Biochemist: The target is Stage VI sporulation protein F from Eubacteriales: MNQKDFFSTPEFQKLHPVKKQIIQELVSNQETMSPETMLSKVMTINKELSKRNLNFSKEESSLLIQILKQSMSPSDQQKVDLLMGLFHR

The starting nanobody, numbered sequentially, is: QVQLVESGGGLVQAGGSLTLSCVASGRTSNVNIMGWFRQAPGKEREFVAAILLFLGMTNYADSVKGRFTISRDDAKNTVYLQMNSLKPEETAVYYCAATSVDLSSSDLEPKDYWGQGTQVTVSS

The two are predicted to dock like this:
């Protein structure tokens, strides 16, 4: 499933408008994005959303990770999978 | 190269509350996960709570859900554990833990770091 297919899902369409805009901007500004750069951008976005009481839920965070992984190389996807596995161990 | 220092432990009556703090120092830029474990006398160390720092996602042991809250202050490299409605069986040494992975490196071996622990005693 490519990134544009995610934007059509009911899960994406249910997001707060500010969250939708942020995810779309994050994806559309993607040239090749390293996991380090992605993590830094997500942390910055989460800080801004937290000031507005707009934190991503567990479900929303899972959707975000899935969307961002689609724009990564297979080896970079493995790095993200490693982190999620360590977190859920 | 990461040091973790816990604080906030102590004696509290059953039903009471405590907040634990863990300050991370050193090479914290690659720390991806921070959390809390505890070890009661004669028992194995058990998971309590964790936070995935870049997303703020949290995970809790079933025994503490609804009573404990893990949170962070990124500006201070500090993670907190708010413990409410404490039970005598939660008497233990509580350890801060961190996992780092350098995602810019070809070496993806995770490194785990542990604090010295802080004693929490819940009296009946």
């Amino acid at each position: 499933m490519n990134q544009k297919d995610f934007f059509s899902t009911p899960e994406f369409q249910k997001l707060h408008p500010v969250k939708k805009q942020i995810i779309q901007e994050l994806v559309s500004n993607q040239e090749t994005m390293s996991p380090e750069t992605m993590l830094s951008k997500v942390m910055t976005i989460n800080k801004e959303l937290s000031k507005r009481n707009l934190n991503f839920s567990k479900e929303e965070s899972s959707l975000l990770i899935q969307i961002l992984k689609q724009s990564m190389s297979p080896s970079d996807q493995q790095k993200v999978d490693l982190l999620m596995g360590l977190f859920h161990r | 190269q990461v040091q973790l220092v816990e604080s906030g432990g102590g004696l509290v009556q059953a039903g009471g509350s405590l907040t634990l703090s863990c300050v991370a120092s050193g090479r914290t830029s690659n720390v991806n996960i921070m959390g809390w474990f505890r070890q009661a006398p004669g028992k194995e160390r058990e998971f309590v709570a964790a936070i995935l720092l870049f997303l703020g996602m949290t995970n809790y042991a079933d025994s503490v859900k609804g009573r404990f809250t893990i949170s962070r202050d990124d500006a201070k490299n500090t993670v907190y554990l708010q413990m409410n409605s404490l039970k005598p069986e939660e008497t233990a040494v509580y350890y801060c833990a961190a996992t780092s992975v350098d995602l810019s490196s070809s070496d993806l071996e995770p490194k785990d770091y542990w604090g010295q622990g802080t004693q929490v005693t819940v009296s009946s």

Structural biologist: The structures and binding effects, however plausible, are all computed rather than measured.

Biochemist: What does the nanobody mutation Leu103Trp do to binding?

Structural biologist: It enhances predicted binding and becomes the template, the design we build on. In CDR3, leucine touches the target's Pro35, Leu39 and Lys79. Tryptophan keeps these and adds Glu36, Asp76 and Val80, so its broad ring probably fills the site better. The backbone hydrogen bond to Lys79 shifts to the binder's Asp102.

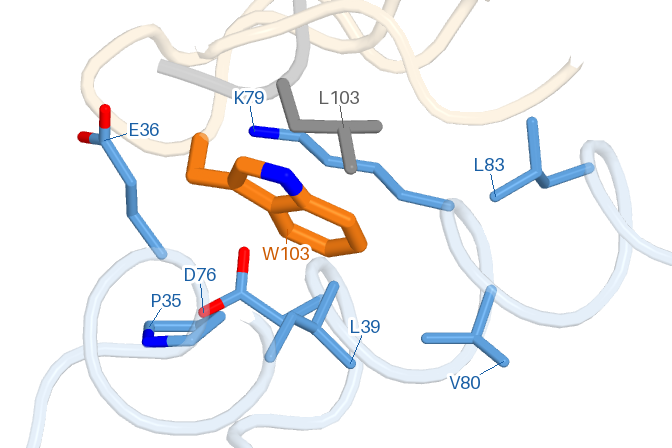
Leu103Trp, old side chain gray and new orange, with target residues including Pro35, Leu39 and Lys79 in blue. Here and below, any dashes link polar atoms that lie close in one sampled model; the text goes by what most predictions agree on, which may be fewer bonds.

Biochemist: Would the Asn30Thr mutant outcompete the template?

Structural biologist: No, it is predicted to lose. This CDR1 asparagine only grazes the target's Glu36, and threonine finds no lasting partner. Such sparse contacts don't explain the loss.

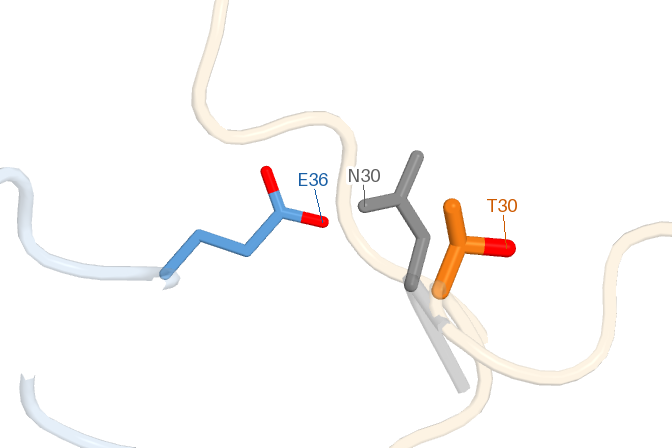
Asn30Thr with target Glu36.

Biochemist: Is binding preserved, improved or reduced following Leu108Glu?

Structural biologist: Sharply reduced, in the prediction. This CDR3 leucine rests against the target's Ser75, Gln78 and Lys79, while the mutant cannot be placed reliably. Despite the nearby lysine, the patch seems to prefer nonpolar packing to a negative charge.

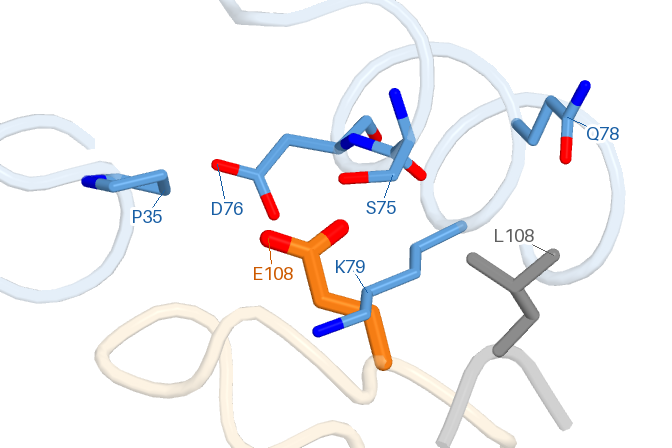
Leu108Glu laid onto the template's pose, with target Ser75, Gln78 and Lys79.

Biochemist: Does Phe54Ile + Leu55Val leave binding unchanged?

Structural biologist: No, predicted binding falls steeply. These CDR2 residues together cover the target's Leu39, Val42, Ser61 and Ile65, with a backbone hydrogen bond to Asn46. Afterwards, the binder's Ile54 reaches only Leu39, and its Val55 holds no stable contact. The smaller side chains probably underfill this hydrophobic surface.

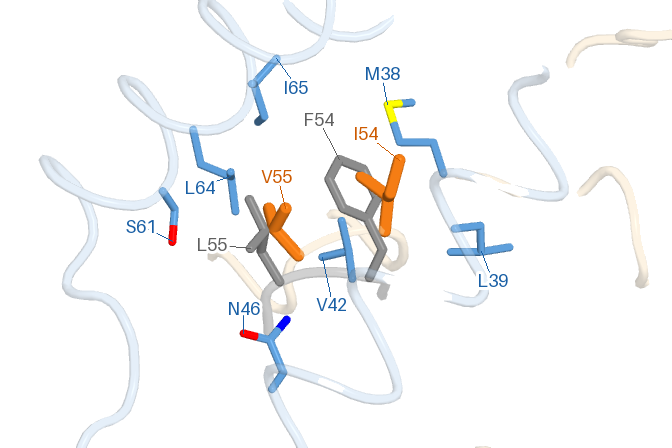
Phe54Ile + Leu55Val with target Leu39, Val42, Asn46 and Ile65.

Biochemist: Explain what Met57Ile + Thr99Ile does to binding.

Structural biologist: It enhances computed binding, and both mutations join the template. In CDR2, Ile57 keeps methionine's contacts with the target's Ser61 and Phe87 and adds Lys58. In CDR3, Ile99 settles against target Leu86, which threonine only brushes. Better nonpolar packing is a likely reason, but neither mutation can be credited alone.

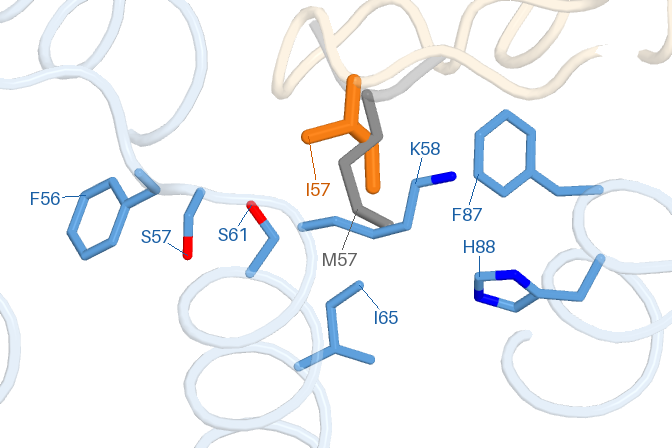
Met57Ile with target Lys58, Ser61 and Phe87.

Biochemist: Would Asp102Trp outcompete this template?

Structural biologist: No, it is expected to lose badly. The CDR3 aspartate hydrogen-bonds through its backbone to the target's Lys79. Tryptophan instead lies against Pro35, Lys79 and Val80 and bonds to Asp76. These are already partners of the binder's Trp103, which loses its Asp76 contact, so the two rings may compete for one site.

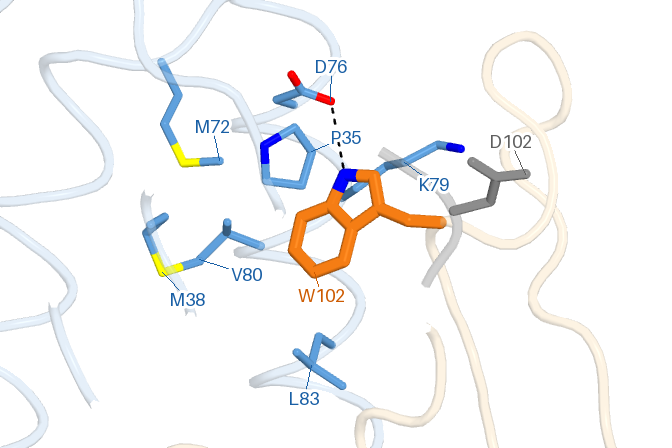
Asp102Trp with target Pro35, Asp76, Lys79 and Val80.

Biochemist: Is binding preserved, improved or reduced with Phe54Tyr?

Structural biologist: Predicted binding is greatly reduced. Phenylalanine sits against the target's Leu39 and Ile65, and the mutant has no dependable binding geometry. Burying a hydroxyl among these nonpolar side chains may be costly.

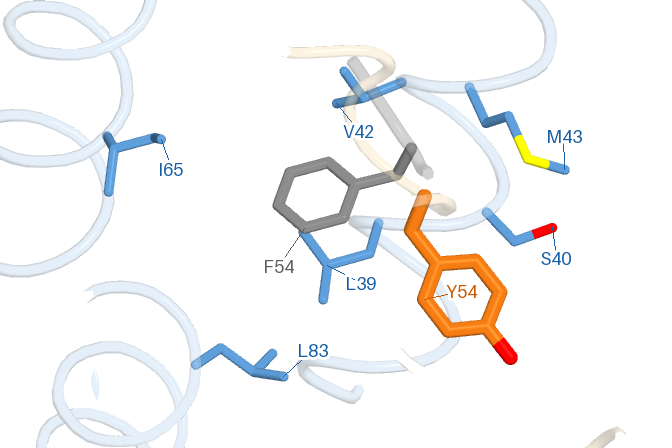
Phe54Tyr with target Leu39, Val42, Met43 and Ile65.

Biochemist: Does Asn32Tyr leave binding unchanged?

Structural biologist: No, modelled binding goes up, and this mutant becomes the template. The CDR1 asparagine touches only the target's Leu83, whereas tyrosine spans Leu83 and Leu39. Its ring plausibly covers hydrophobic surface that the short amide cannot.

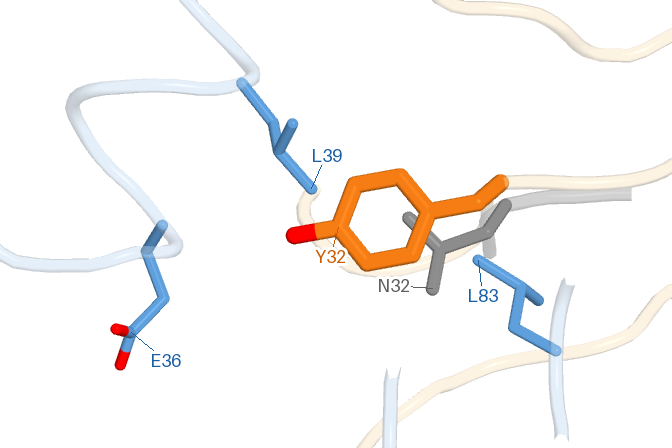
Asn32Tyr with target Glu36, Leu39 and Leu83.

Biochemist: What does Ile57Tyr do to binding?

Structural biologist: It impairs predicted binding. Tyrosine retains isoleucine's packing against the target's Lys58, Ser61 and Phe87, adding hydrogen bonds to Ser61 and the backbone of Phe56, Ser57 and Lys58. But binder Leu55 loses target Val42, and binder Thr58 loses its backbone bond to target Lys58. The new bonds may not repay the disturbance to those neighbors.

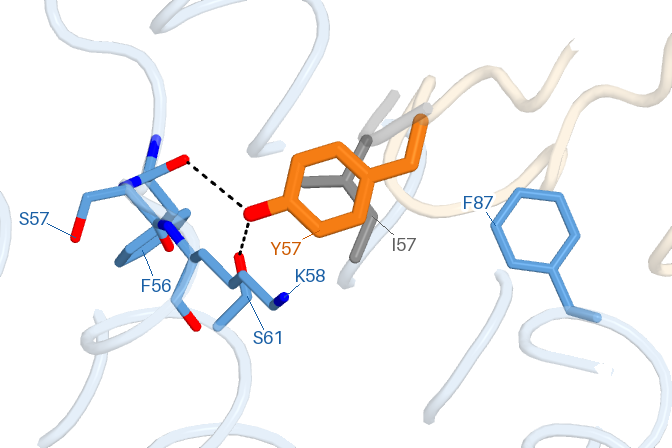
Ile57Tyr with target Phe56, Ser57, Lys58, Ser61 and Phe87.

Biochemist: Would Leu55Val alone outcompete the template?

Structural biologist: No, the prediction puts it far behind. Leucine nestles among the target's Val42, Phe56, Ser61 and Ile65, its backbone bonded to Asn46. With valine, no convincing complex emerges. It is also nonpolar, but probably too short for this pocket.

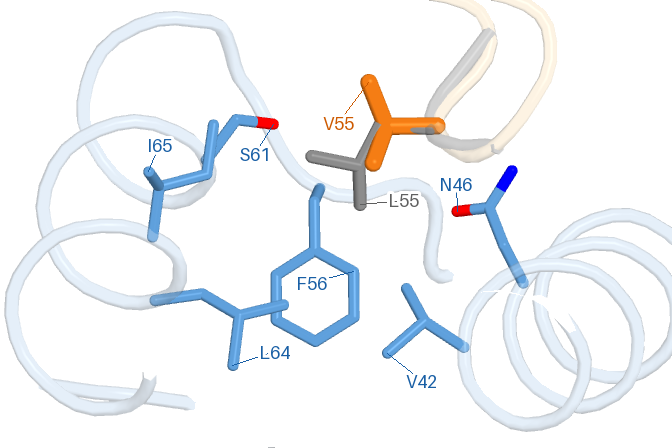
Leu55Val laid onto the template's pose, with target Val42, Phe56 and Ile65.

Biochemist: Is binding preserved, improved or reduced following Val101Pro + Asp107Asn?

Structural biologist: Much reduced, as modelled. In CDR3, Val101 leans on the target's Lys79 and Leu83, while proline merely skims Leu83. Binder residue 107 hardly reaches Lys79 in either form. The binder's Trp103 also loses its backbone bond to Lys79. Proline may distort the loop, though the two mutations' effects can't be separated.

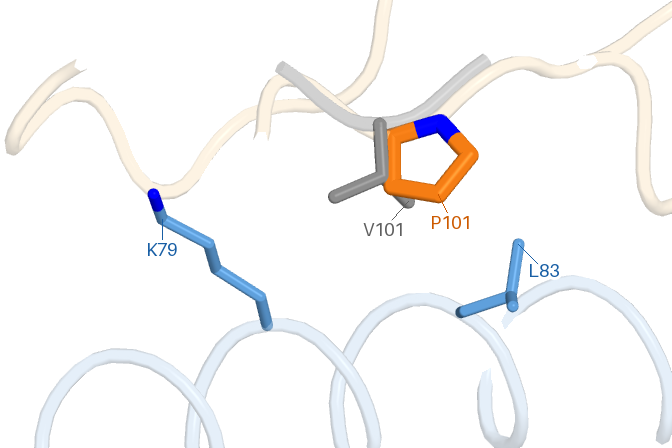
Val101Pro with target Lys79 and Leu83.

Biochemist: Does Tyr32Gln + Leu55Phe leave binding unchanged?

Structural biologist: No, computed binding drops a long way. Glutamine keeps the target's Leu83 but gives up Leu39. Phenylalanine trades the target's Phe56 and Ser61 for Leu39 and Leu64, suggesting that it sits differently in the pocket. Either change, or both, could be responsible.

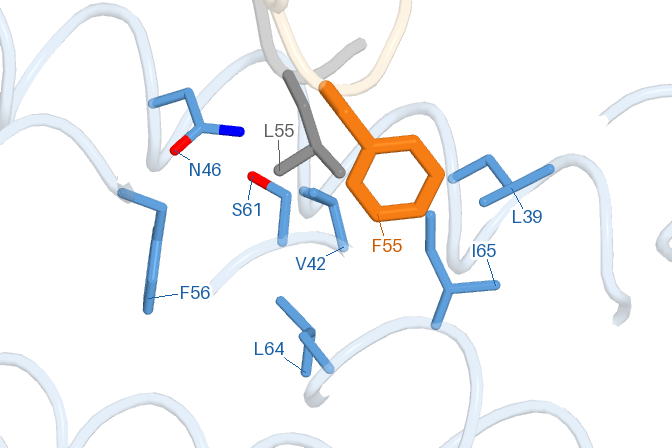
Leu55Phe with target Leu39, Phe56, Ser61 and Leu64.

Biochemist: Explain what Leu52Val does to binding.

Structural biologist: It severely impairs predicted binding. This CDR2 leucine meets the target's Met84 and Phe87, and the mutant's placement is uncertain. Valine presumably lacks the reach to span those hydrophobic side chains.

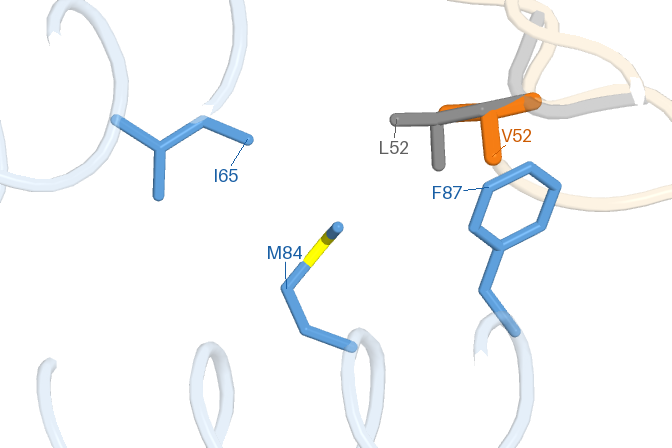
Leu52Val laid onto the template's pose, with target Ile65, Met84 and Phe87.

Biochemist: Would Phe54Ile + Asn59Phe outcompete the template?

Structural biologist: No, it is predicted to lose by a wide margin. The binder's Phe54 contacts target Leu39 and Met43. Its Asn59, also in CDR2, touches target Phe87 and hydrogen-bonds to that residue's backbone and to Lys58. The mutant has no trustworthy pose; removing the ring, the amide or both could explain that.

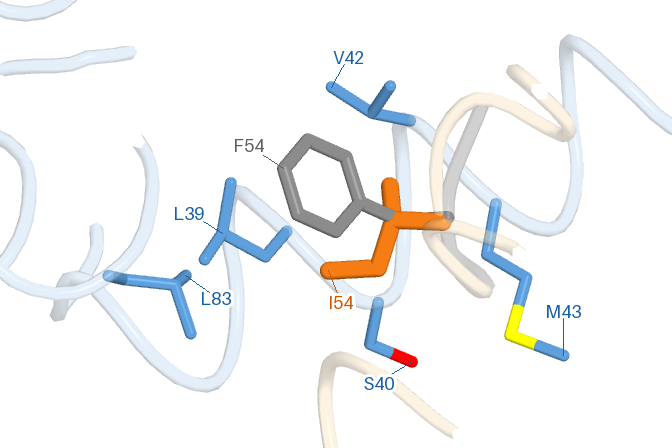
Phe54Ile laid onto the template's pose, with target Leu39 and Met43.

Biochemist: Is binding preserved, improved or reduced after Trp103Tyr?

Structural biologist: Heavily reduced, by prediction. Tryptophan bridges the target's helical stretches around Pro35 and Lys79, whereas the mutant cannot be positioned with confidence. An aromatic ring alone seems insufficient, and the larger indole's shape probably matters.

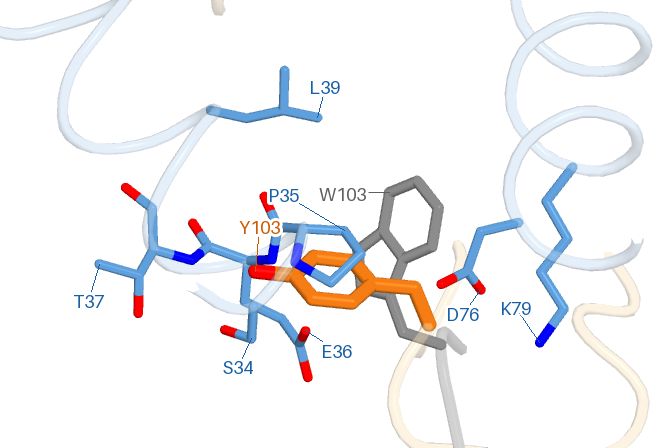
Trp103Tyr laid onto the template's pose, with target Pro35, Leu39, Asp76 and Lys79.

Biochemist: Does Leu55Gln leave binding unchanged?

Structural biologist: No, expected binding goes far down, with no well-defined complex. Glutamine would bring a polar amide to where leucine meets the target's Val42, Phe56 and Ile65, probably leaving its hydrogen-bonding needs unmet.

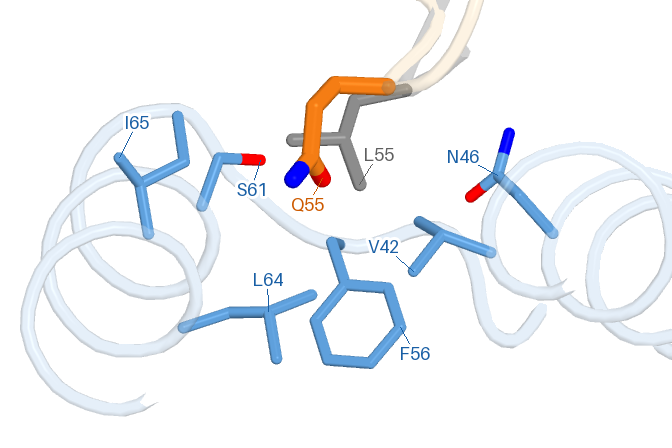
Leu55Gln laid onto the template's pose, with target Val42, Phe56 and Ile65.

Biochemist: What does Asn30Lys do to binding?

Structural biologist: It leaves predicted binding about the same, so the template stays. Lysine forms a salt bridge with the target's Glu36, which asparagine scarcely reaches. At the interface's edge, competition from water may cancel the benefit.

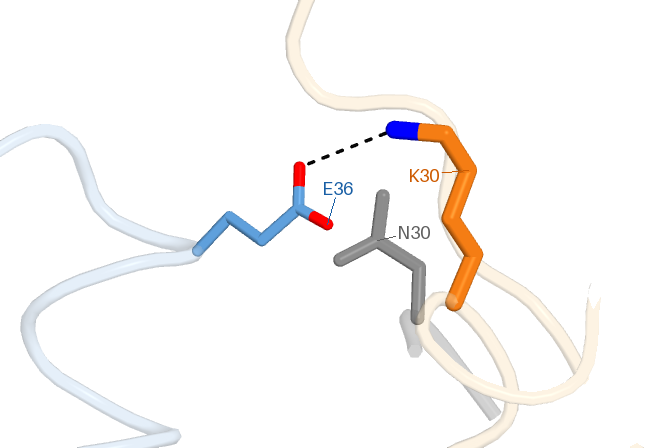
Asn30Lys with target Glu36.

Biochemist: Which design comes out best overall?

Structural biologist: The one carrying Asn32Tyr + Met57Ile + Thr99Ile + Leu103Trp. It is predicted to bind far better than the starting nanobody, with a confidently modelled interface: QVQLVESGGGLVQAGGSLTLSCVASGRTSNVYIMGWFRQAPGKEREFVAAILLFLGITNYADSVKGRFTISRDDAKNTVYLQMNSLKPEETAVYYCAAISVDWSSSDLEPKDYWGQGTQVTVSS

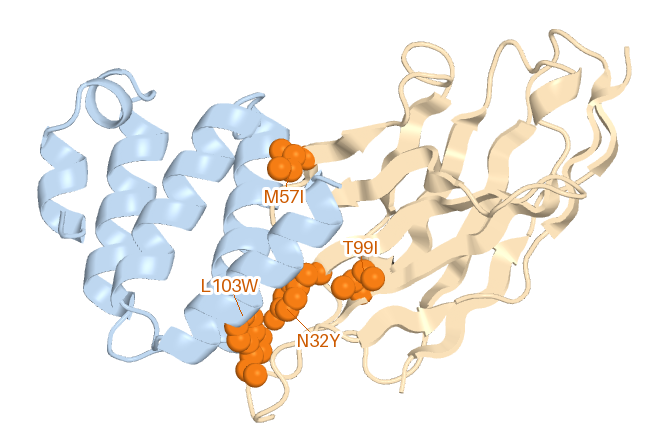
The whole final complex, target pale blue and binder pale orange, with side chains that differ from the start as orange spheres.

Biochemist: So what does this target want from a binder?

Structural biologist: The predictions favor closely fitted hydrophobic side chains against its helices. In the binder's CDR3, that means tryptophan at 103 and leucine at 108, along with backbone hydrogen bonds to target Lys79. In CDR2, they favor leucine at 52 against target Met84 and Phe87, phenylalanine at 54 against Leu39, and leucine at 55 in the pocket around Val42 and Ile65. In CDR1, tyrosine at 32 links the target's Leu39 and Leu83. Isoleucines at binder positions 57 and 99 are favored as a pair.

The predictions argue against shortening the binder's 52, 55 or 103, adding polarity at 54, 55 or 108, or putting bulky rings at 57 or 102. Extra hydrogen bonds or a salt bridge bring no assured gain, especially when they disturb neighboring packing.